Scientist: The target is a bacterial exonuclease domain-containing protein, possibly just one domain of it. What site does our nanobody face?

Colleague: A helical patch with exposed hydrophobic side chains, a cluster of acidic residues and the surrounding loops.

Scientist: Here is the target sequence: MRYTTDIVIIDLEASCPPEDEGDNSIERSSIIEIGAVRLDRRSLAEVGSFSELVRPEDYPIVPFITGITGITPDMVRDKDTFDQVGGRFLEWYGPRNKAIIAAFGAYYDIPLLRKECARYGLDFRGSIAGGAFDIRAVATVWLAANDHRTSGLTLGSILDKMGIGDRFTAHRAVEDARAAAAVLQMHHLGHALD

And the starting nanobody: EVQLVESGGGLVQPGGSLTLSCAASGFTFSDSDLAWYRQAPGKKRELVAGVFLKSNNLYMDSVKGRFTISRDNAKNSVYLQMNSLRAEDTAVYYCAASQYKIGRRFYWGQGTLVTVSS

Folding the sequences together gives this model.
Amino acid sequence: MRYTTDIVIIDLEASCPPEDEGDNSIERSSIIEIGAVRLDRRSLAEVGSFSELVRPEDYPIVPFITGITGITPDMVRDKDTFDQVGGRFLEWYGPRNKAIIAAFGAYYDIPLLRKECARYGLDFRGSIAGGAFDIRAVATVWLAANDHRTSGLTLGSILDKMGIGDRFTAHRAVEDARAAAAVLQMHHLGHALD
Amino acid sequence: EVQLVESGGGLVQPGGSLTLSCAASGFTFSDSDLAWYRQAPGKKRELVAGVFLKSNNLYMDSVKGRFTISRDNAKNSVYLQMNSLRAEDTAVYYCAASQYKIGRRFYWGQGTLVTVSS
Repeated sequence: MRYTTDIVIIDLEASCPPEDEGDNSIERSSIIEIGAVRLDRRSLAEVGSFSELVRPEDYPIVPFITGITGITPDMVRDKDTFDQVGGRFLEWYGPRNKAIIAAFGAYYDIPLLRKECARYGLDFRGSIAGGAFDIRAVATVWLAANDHRTSGLTLGSILDKMGIGDRFTAHRAVEDARAAAAVLQMHHLGHALD
Repeated sequence: EVQLVESGGGLVQPGGSLTLSCAASGFTFSDSDLAWYRQAPGKKRELVAGVFLKSNNLYMDSVKGRFTISRDNAKNSVYLQMNSLRAEDTAVYYCAASQYKIGRRFYWGQGTLVTVSS
């Protein structure tokens, strides 16, 4: 199988108000890290990566967010805001039709990225098409083909079933993006990653 | 339906110990980050301790060395061992959970009261 374009897998970390029970609003989130890997459309080899922390302007990093992301307020204090980091990401991503964007659970990360780009007047649509490629769907296909349960699984548990869970001790968003990329690579190559 | 049910609160003398428990149901416990918060009268709810999928345990400074958070995935439970209790530790203690990559949904228990007094 050959893809029409390269595939960019992203992972985002965000801060949000922790006191808002049941609230997973994209509108009340600030991106604090962008991680991404680019896979070659033919080989699916990683041919590029992006990894930057972002200083949030609306929702500061509270201790629980540090716990779930590993990102402290000190780590982002001297970093650029999203207007600059988001701009560099879109430049790295490239023009529309050179890549398709993907994520594990794309229904969260892609709308969040779009919302932050819109807030800062960045040209999201100049780079990223209206659709997204969800790695969770690829994982579902792989699990079914290998006689595993297809529901109630996280990226970590899926990687464990693929026999590569120990390779991805996720610490930064780019490593989570690389882990999600491994799901796609394993599905196409039929082998565990060395 | 998501439920977090705290237990183990009560009255204890300064220097004493308590173990708080939180039983969880209605979500994938092993894929969640877990925490204990507390709220004293007239104060904001604050993080006491957390146990996380991607990070080391986290403790607020005033409880480091005295409190220990732990989780038992087989029992869908999270615990807070509280030793060397002080009057300042008097609060309602809440269990909280956040699920990894299912959106940033926070779940809260009803709370359990801990009173440290002579």

Colleague: Numbering runs sequentially along each chain, without an antibody scheme. Every structure and binding effect here is computed, presumably a sensible guess but never a measurement. Each variant alters the best nanobody so far, our baseline.

Scientist: What do Ala35Thr, Ser55Thr, Ser98Phe and Arg104Asn do?

Colleague: They are predicted to boost binding, and all enter the baseline. In CDR3, Phe98 reaches target Ile68 as well as Phe64, plausibly burying more hydrophobic surface. Position 104 trades a salt bridge to target Glu13 and a hydrogen bond to Tyr108 for contact with Asn24, while binder Tyr100 picks up that glutamate. Both threonines preserve existing contacts. No single substitution can take the credit.

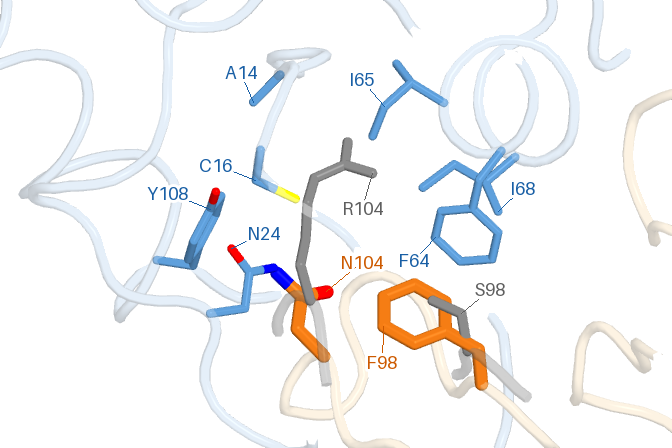
Arg104Asn and Ser98Phe, with old side chains gray, new ones orange, and target residues including Asn24, Phe64 and Ile68 blue. Each close-up shows one of several predicted models, with close polar atoms joined by dashes; a bond that most other predictions lack is treated as absent in the text.

Scientist: How about Phe52Val, Thr55Ile, Phe98Tyr and Ile102Val?

Colleague: That set is predicted to diminish binding sharply, and yields no reliable pose. In the baseline, CDR2's Phe52 covers target Phe64, Gly67 and Ile68. Valine may be too small for that job, though there are no new contacts to check.

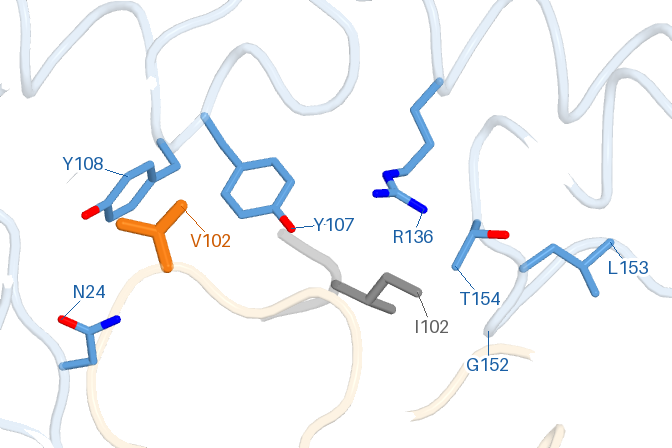
Ile102Val laid onto the baseline pose, with target Tyr107, Arg136 and Leu153.

Scientist: And Thr35Phe, Ile102Met and Asn104Arg?

Colleague: They are predicted to diminish binding. Phe35 still meets target Phe64, and Met102 gains target Leu153, but Arg104 only grazes target Ala14 and Asn24. The nanobody shifts, and its Lys54 loses salt bridges to target Glu13 and Asp176. That may outweigh a new bridge from binder Lys101 to the same aspartate.

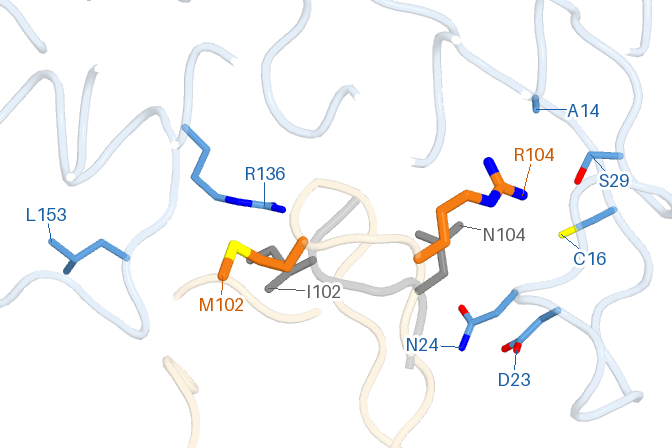
Asn104Arg and Ile102Met, with target Ala14, Asn24 and Leu153.

Scientist: What about Thr28Leu, Asp31Phe and Asn104Leu?

Colleague: Predicted binding is about the same, so the baseline stays. CDR1 gives up hydrogen bonds to target Arg149, Thr154 and Ser157, while Phe31 lies along the target's Gly152 to Thr154 loop. Leu104 rests against target Ser25 and Tyr108. New packing may offset the lost polar contacts.

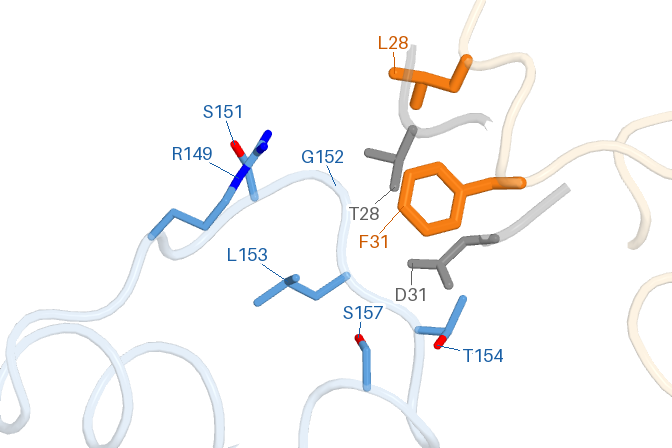
Asp31Phe and Thr28Leu, with target Arg149, Gly152, Leu153 and Thr154.

Scientist: What happens with Tyr100Asn, Ile102Met and Gly103Lys?

Colleague: Binding is predicted to hold steady, and none is kept. Asn100 loses tyrosine's hydrogen bond to target Glu13, position 103 loses a backbone hydrogen bond to target Tyr107, and position 102 stays peripheral. The contacts don't explain why these losses cost so little.

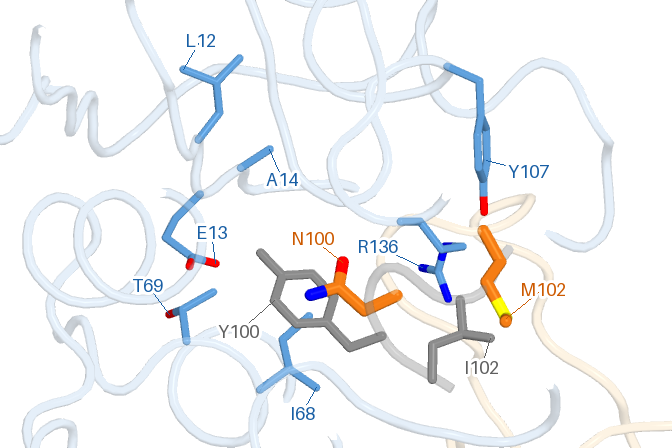
Tyr100Asn and Ile102Met, with target Glu13, Ile68 and Tyr107.

Scientist: And Asp31Tyr, Phe52Tyr, Lys54Gln and Phe98Arg?

Colleague: These are predicted to diminish binding greatly, leaving the nanobody's placement uncertain. Gln54 lacks the charge that pairs with target Glu13 and Asp176, while Tyr52 and Arg98 would bring polar groups to target Phe64 and Ile68. Any of these could contribute.

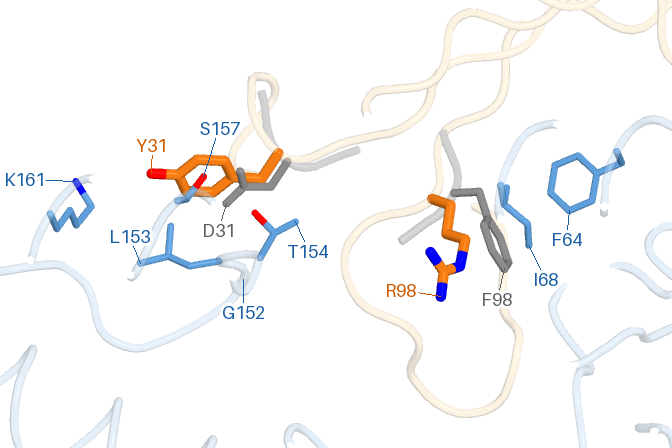
Asp31Tyr and Phe98Arg laid onto the baseline pose, with target Phe64, Ile68 and Thr154.

Scientist: How do Asp33Asn, Thr35Ala and Leu58Arg fare?

Colleague: This variant is predicted to boost binding and becomes the baseline. In CDR1, Asn33 settles against target Ile68, perhaps because a neutral amide is easier to bury than a carboxylate. In CDR2, position 58 moves from target Pro63 to Thr66 and Gly67. The restored Ala35 still touches target Phe64.

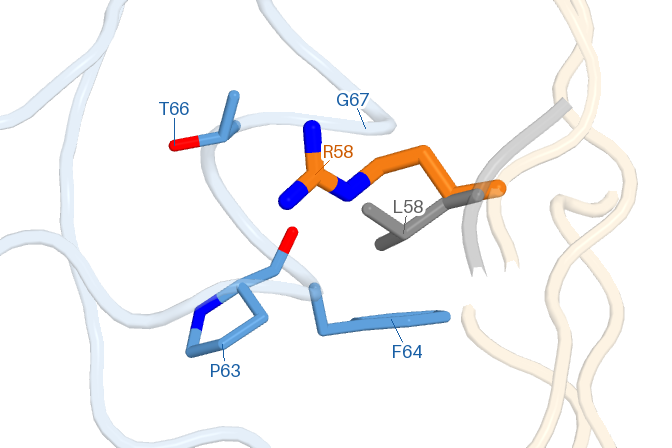
Leu58Arg, with target Pro63, Thr66 and Gly67.

Scientist: What of Phe98Glu, Lys101Arg, Gly103Glu and Phe106Leu?

Colleague: Together they are predicted to diminish binding severely. Baseline Lys101 pairs with target Asp11 and Asp109 and hydrogen-bonds to the Leu12 backbone. In a shifted pose, Arg101 pairs with target Asp11, Glu13 and Asp176, while Glu98 loses target Ile68. Adding glutamates near an acidic site may also hurt. Evidently, new salt bridges don't guarantee a better design.

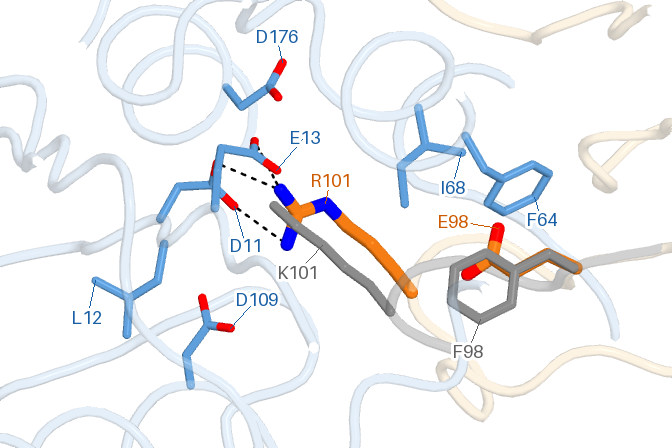
Lys101Arg and Phe98Glu, the old binder laid onto the new pose, with target Asp11, Phe64 and Asp109.

Scientist: And Asn33Leu, Lys54Tyr and Tyr100Lys?

Colleague: They are predicted to diminish binding markedly. Tyr54 lies against target Ile68, Thr69 and His171 but cannot replace lysine's salt bridges. Lys100 pairs with target Glu13 and Leu33 adds target Phe64, yet binder Ala35 and Leu47 lose that phenylalanine. Both the missing charge at 54 and the disturbed packing may matter.

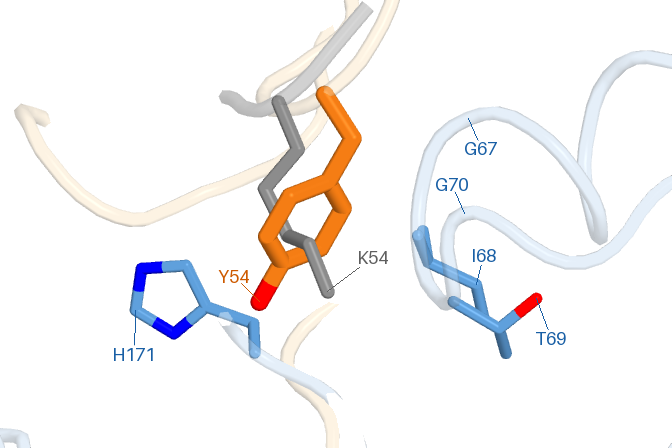
Lys54Tyr, the old binder laid onto the new pose, with target Ile68, Thr69 and His171.

Scientist: What do Tyr100Arg, Lys101Thr and Ile102Asp give?

Colleague: A variant predicted to diminish binding steeply. None of these CDR3 replacements makes firm contact. Threonine is short and uncharged, and the bridges to target Asp11 and Asp109 vanish. Since an earlier variant tolerates losing Tyr100, position 101 is the likelier cause, though it isn't isolated.

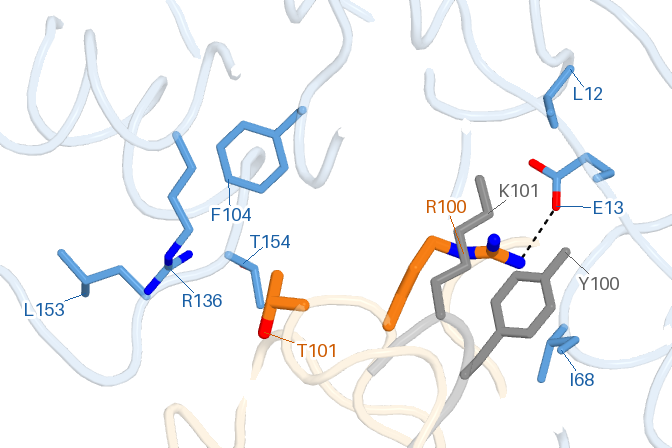
Tyr100Arg and Lys101Thr, with target Glu13, Ile68 and Arg136.

Scientist: How about Phe52Leu, Thr55Leu, Tyr100Met and Gly103Phe?

Colleague: The combination is predicted to diminish binding heavily, and no dependable complex emerges. Leu52 may not reproduce the flat ring's fit on the target helix, and Leu55 may crowd target Gly67, whose backbone hydrogen-bonds to the baseline's Thr55.

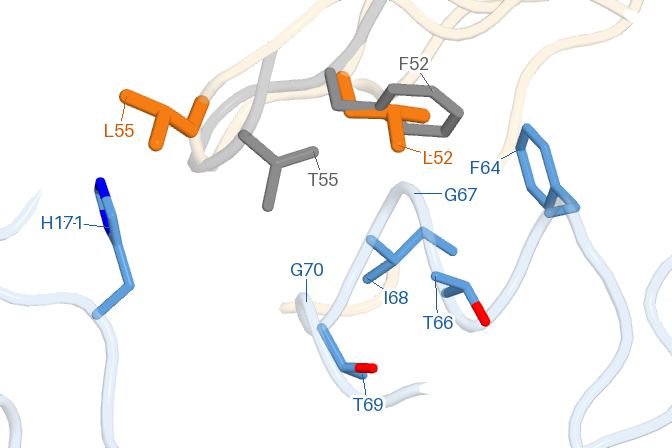
Thr55Leu and Phe52Leu laid onto the baseline pose, with target Phe64, Gly67 and Ile68.

Scientist: And Asn33Asp, Arg58Leu and Asn104Arg?

Colleague: These reversions are predicted to diminish binding. Asp33 puts a charge against target Ile68, and Leu58 returns to target Pro63. Arg104 keeps most of asparagine's contacts but loses a hydrogen bond to target Asn24. Meanwhile binder Lys101 loses target Tyr108 and Asp109, so the arginine may be disturbing its neighbor.

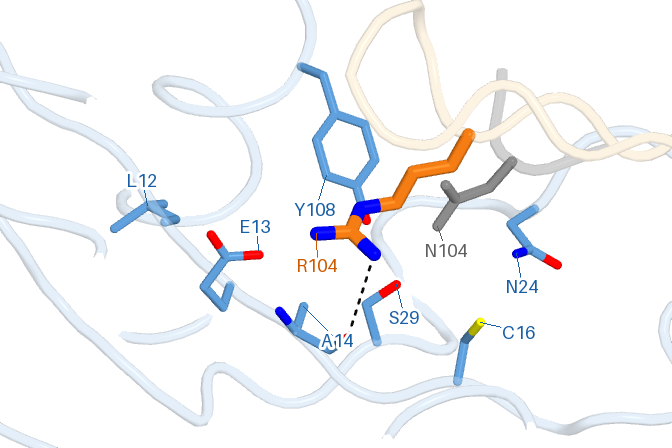
Asn104Arg, with target Asn24 and Tyr108.

Scientist: What about Asp31Thr, Asn56Gly and Gly103Asp?

Colleague: They are predicted to boost binding, and the baseline takes all three. Thr31 sits against target Gly152 and Leu153, which aspartate only brushes. Gly56 and Asp103 make no firm contact, so any contribution is probably indirect. Binder Tyr37, Leu53 and Lys54 gain target Phe64, Thr154 and Thr69 respectively, though binder Arg58 and Asn104 shed some contacts.

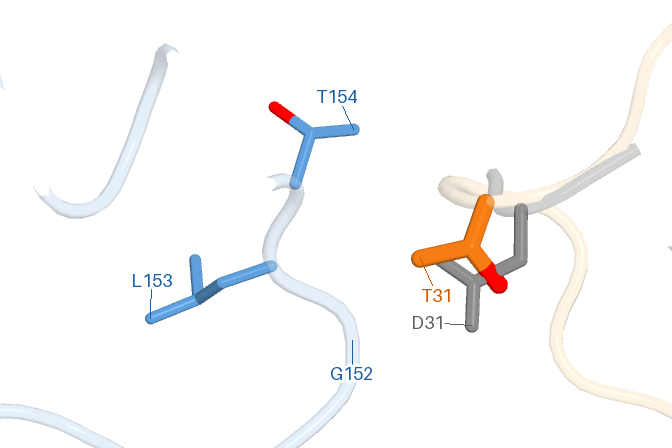
Asp31Thr, with target Gly152, Leu153 and Thr154.

Scientist: What happens with Thr28Asn, Thr31Tyr, Lys54Asn and Lys101Trp?

Colleague: That is predicted to diminish binding drastically. The lysines' salt bridges to target Asp11, Glu13, Asp109 and Asp176 disappear. Both asparagines find target backbone hydrogen bonds, and both aromatics meet target Thr154, but these neutral contacts apparently cannot replace charge pairing.

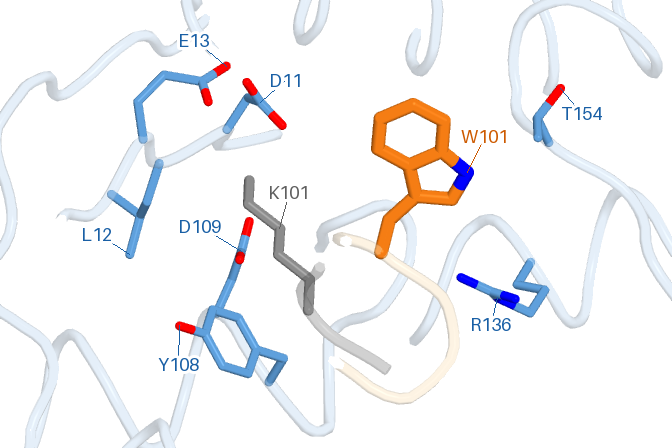
Lys101Trp, with target Asp11, Asp109, Arg136 and Thr154.

Scientist: And Asn33Leu, Phe52Arg, Arg105Lys and Phe106Asn?

Colleague: They are predicted to diminish binding greatly, with no trustworthy pose. Baseline Phe52 and Phe106 both touch target Phe64, so polar replacements probably strip away hydrophobic cover. Lys105 preserves the charge of a residue lying against target Gly22, making it a weaker suspect.

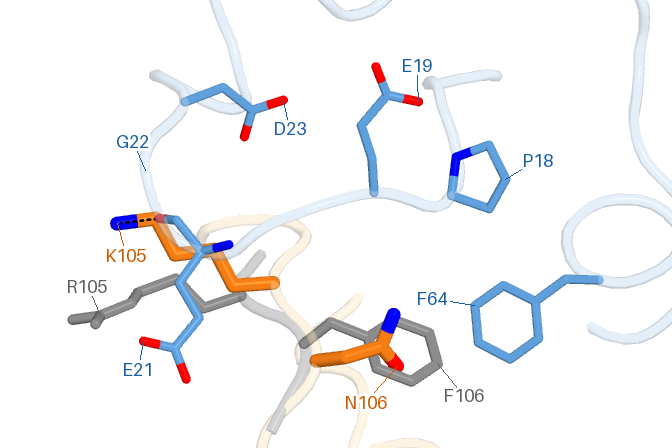
Phe106Asn and Arg105Lys, with target Pro18, Gly22 and Phe64.

Scientist: How do Asn104Tyr, Arg105His and Phe106Leu fare?

Colleague: This trio is predicted to diminish binding. Position 104 exchanges a hydrogen bond to target Ser25 for a backbone one to Asn24. His105 bonds to target Asp23, and Leu106 trades target Pro18 for Glu21. Farther away, CDR1 loses its hold on target Gly152 and Leu153, which may be part of the cost.

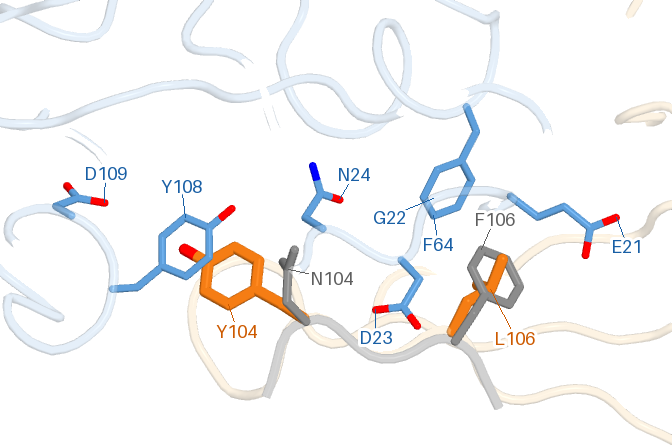
Asn104Tyr and Phe106Leu, with target Glu21, Asn24, Phe64 and Tyr108.

Scientist: What of Phe98Asn, Tyr100Thr and Phe106Leu?

Colleague: They are predicted to leave binding roughly unchanged, and the baseline stands. Asn98 keeps target Phe64 but loses Ile68, and Thr100 disengages. Leu106 spreads along target Glu21 to Asp23, while framework Tyr37 and Arg45 gain polar contacts with that glutamate. Those gains may compensate for the missing rings.

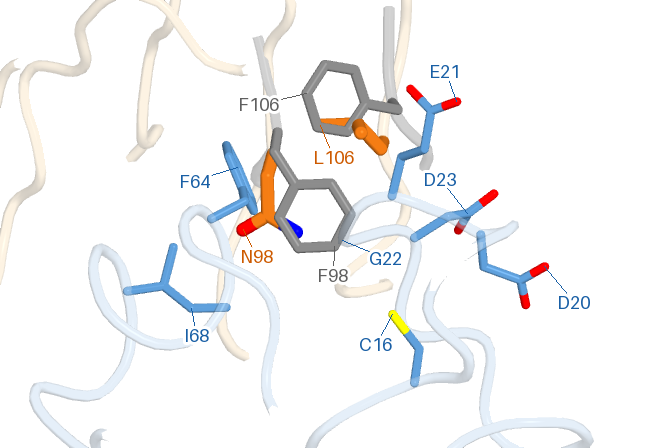
Phe106Leu and Phe98Asn, with target Glu21, Asp23, Phe64 and Ile68.

Scientist: And Arg58Thr, Phe98Gly, Tyr100Lys and Lys101Ala?

Colleague: These are predicted to diminish binding sharply. Thr58 and Ala101 make no lasting contact, and Gly98 scarcely reaches target Phe64. Lys100 takes over target Asp11, Asp109 and the Leu12 backbone, but the pose shifts. Recovering those bonds seems insufficient when surrounding packing is lost.

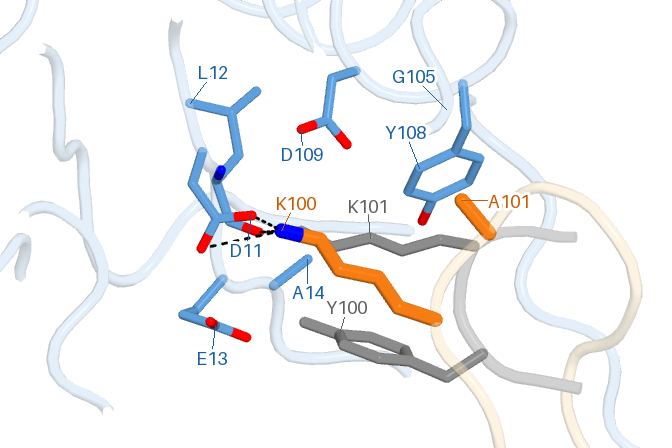
Tyr100Lys and Lys101Ala, with target Asp11, Leu12 and Asp109.

Scientist: Which design is best overall?

Colleague: The one carrying Asp31Thr, Asp33Asn, Ser55Thr, Asn56Gly, Leu58Arg, Ser98Phe, Gly103Asp and Arg104Asn. Together they are predicted to boost binding greatly over the start, with a confidently modelled interface.

Its sequence is: EVQLVESGGGLVQPGGSLTLSCAASGFTFSTSNLAWYRQAPGKKRELVAGVFLKTGNRYMDSVKGRFTISRDNAKNSVYLQMNSLRAEDTAVYYCAAFQYKIDNRFYWGQGTLVTVSS

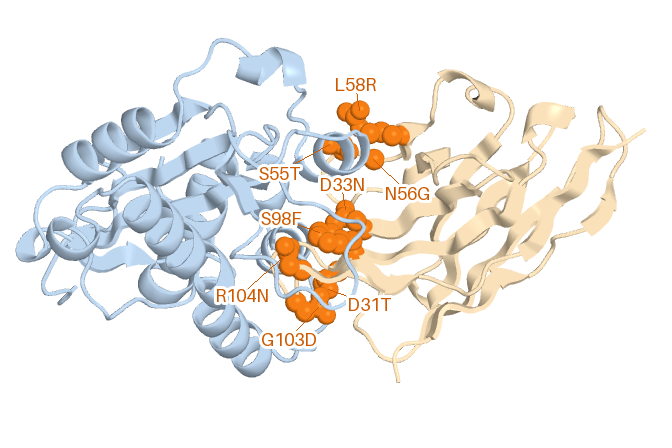
The final complex, with the target pale blue, the binder pale orange and side chains differing from the start as orange spheres.

Scientist: So what does this target want from a binder?

Colleague: The predictions favor lysines at 54 and 101, the first pairing with target Glu13 and Asp176, the second with target Asp11 and Asp109. They also favor Phe52 over target Phe64, Gly67 and Ile68. Every variant replacing one of these three fares far worse, although always alongside other substitutions.

Around that core, they favor modest, neutral polar side chains: Thr31 against the target's Gly152 loop, Asn33 on target Ile68, Thr55 at target Gly67 and Asn104 beside target Ser25. Phe98 and Phe106 cover target Phe64, but they and Tyr100 seem replaceable when other contacts compensate. The predictions argue against arginine at 104, charged residues at 52 or 98, and trading either lysine's salt bridges for extra bulk.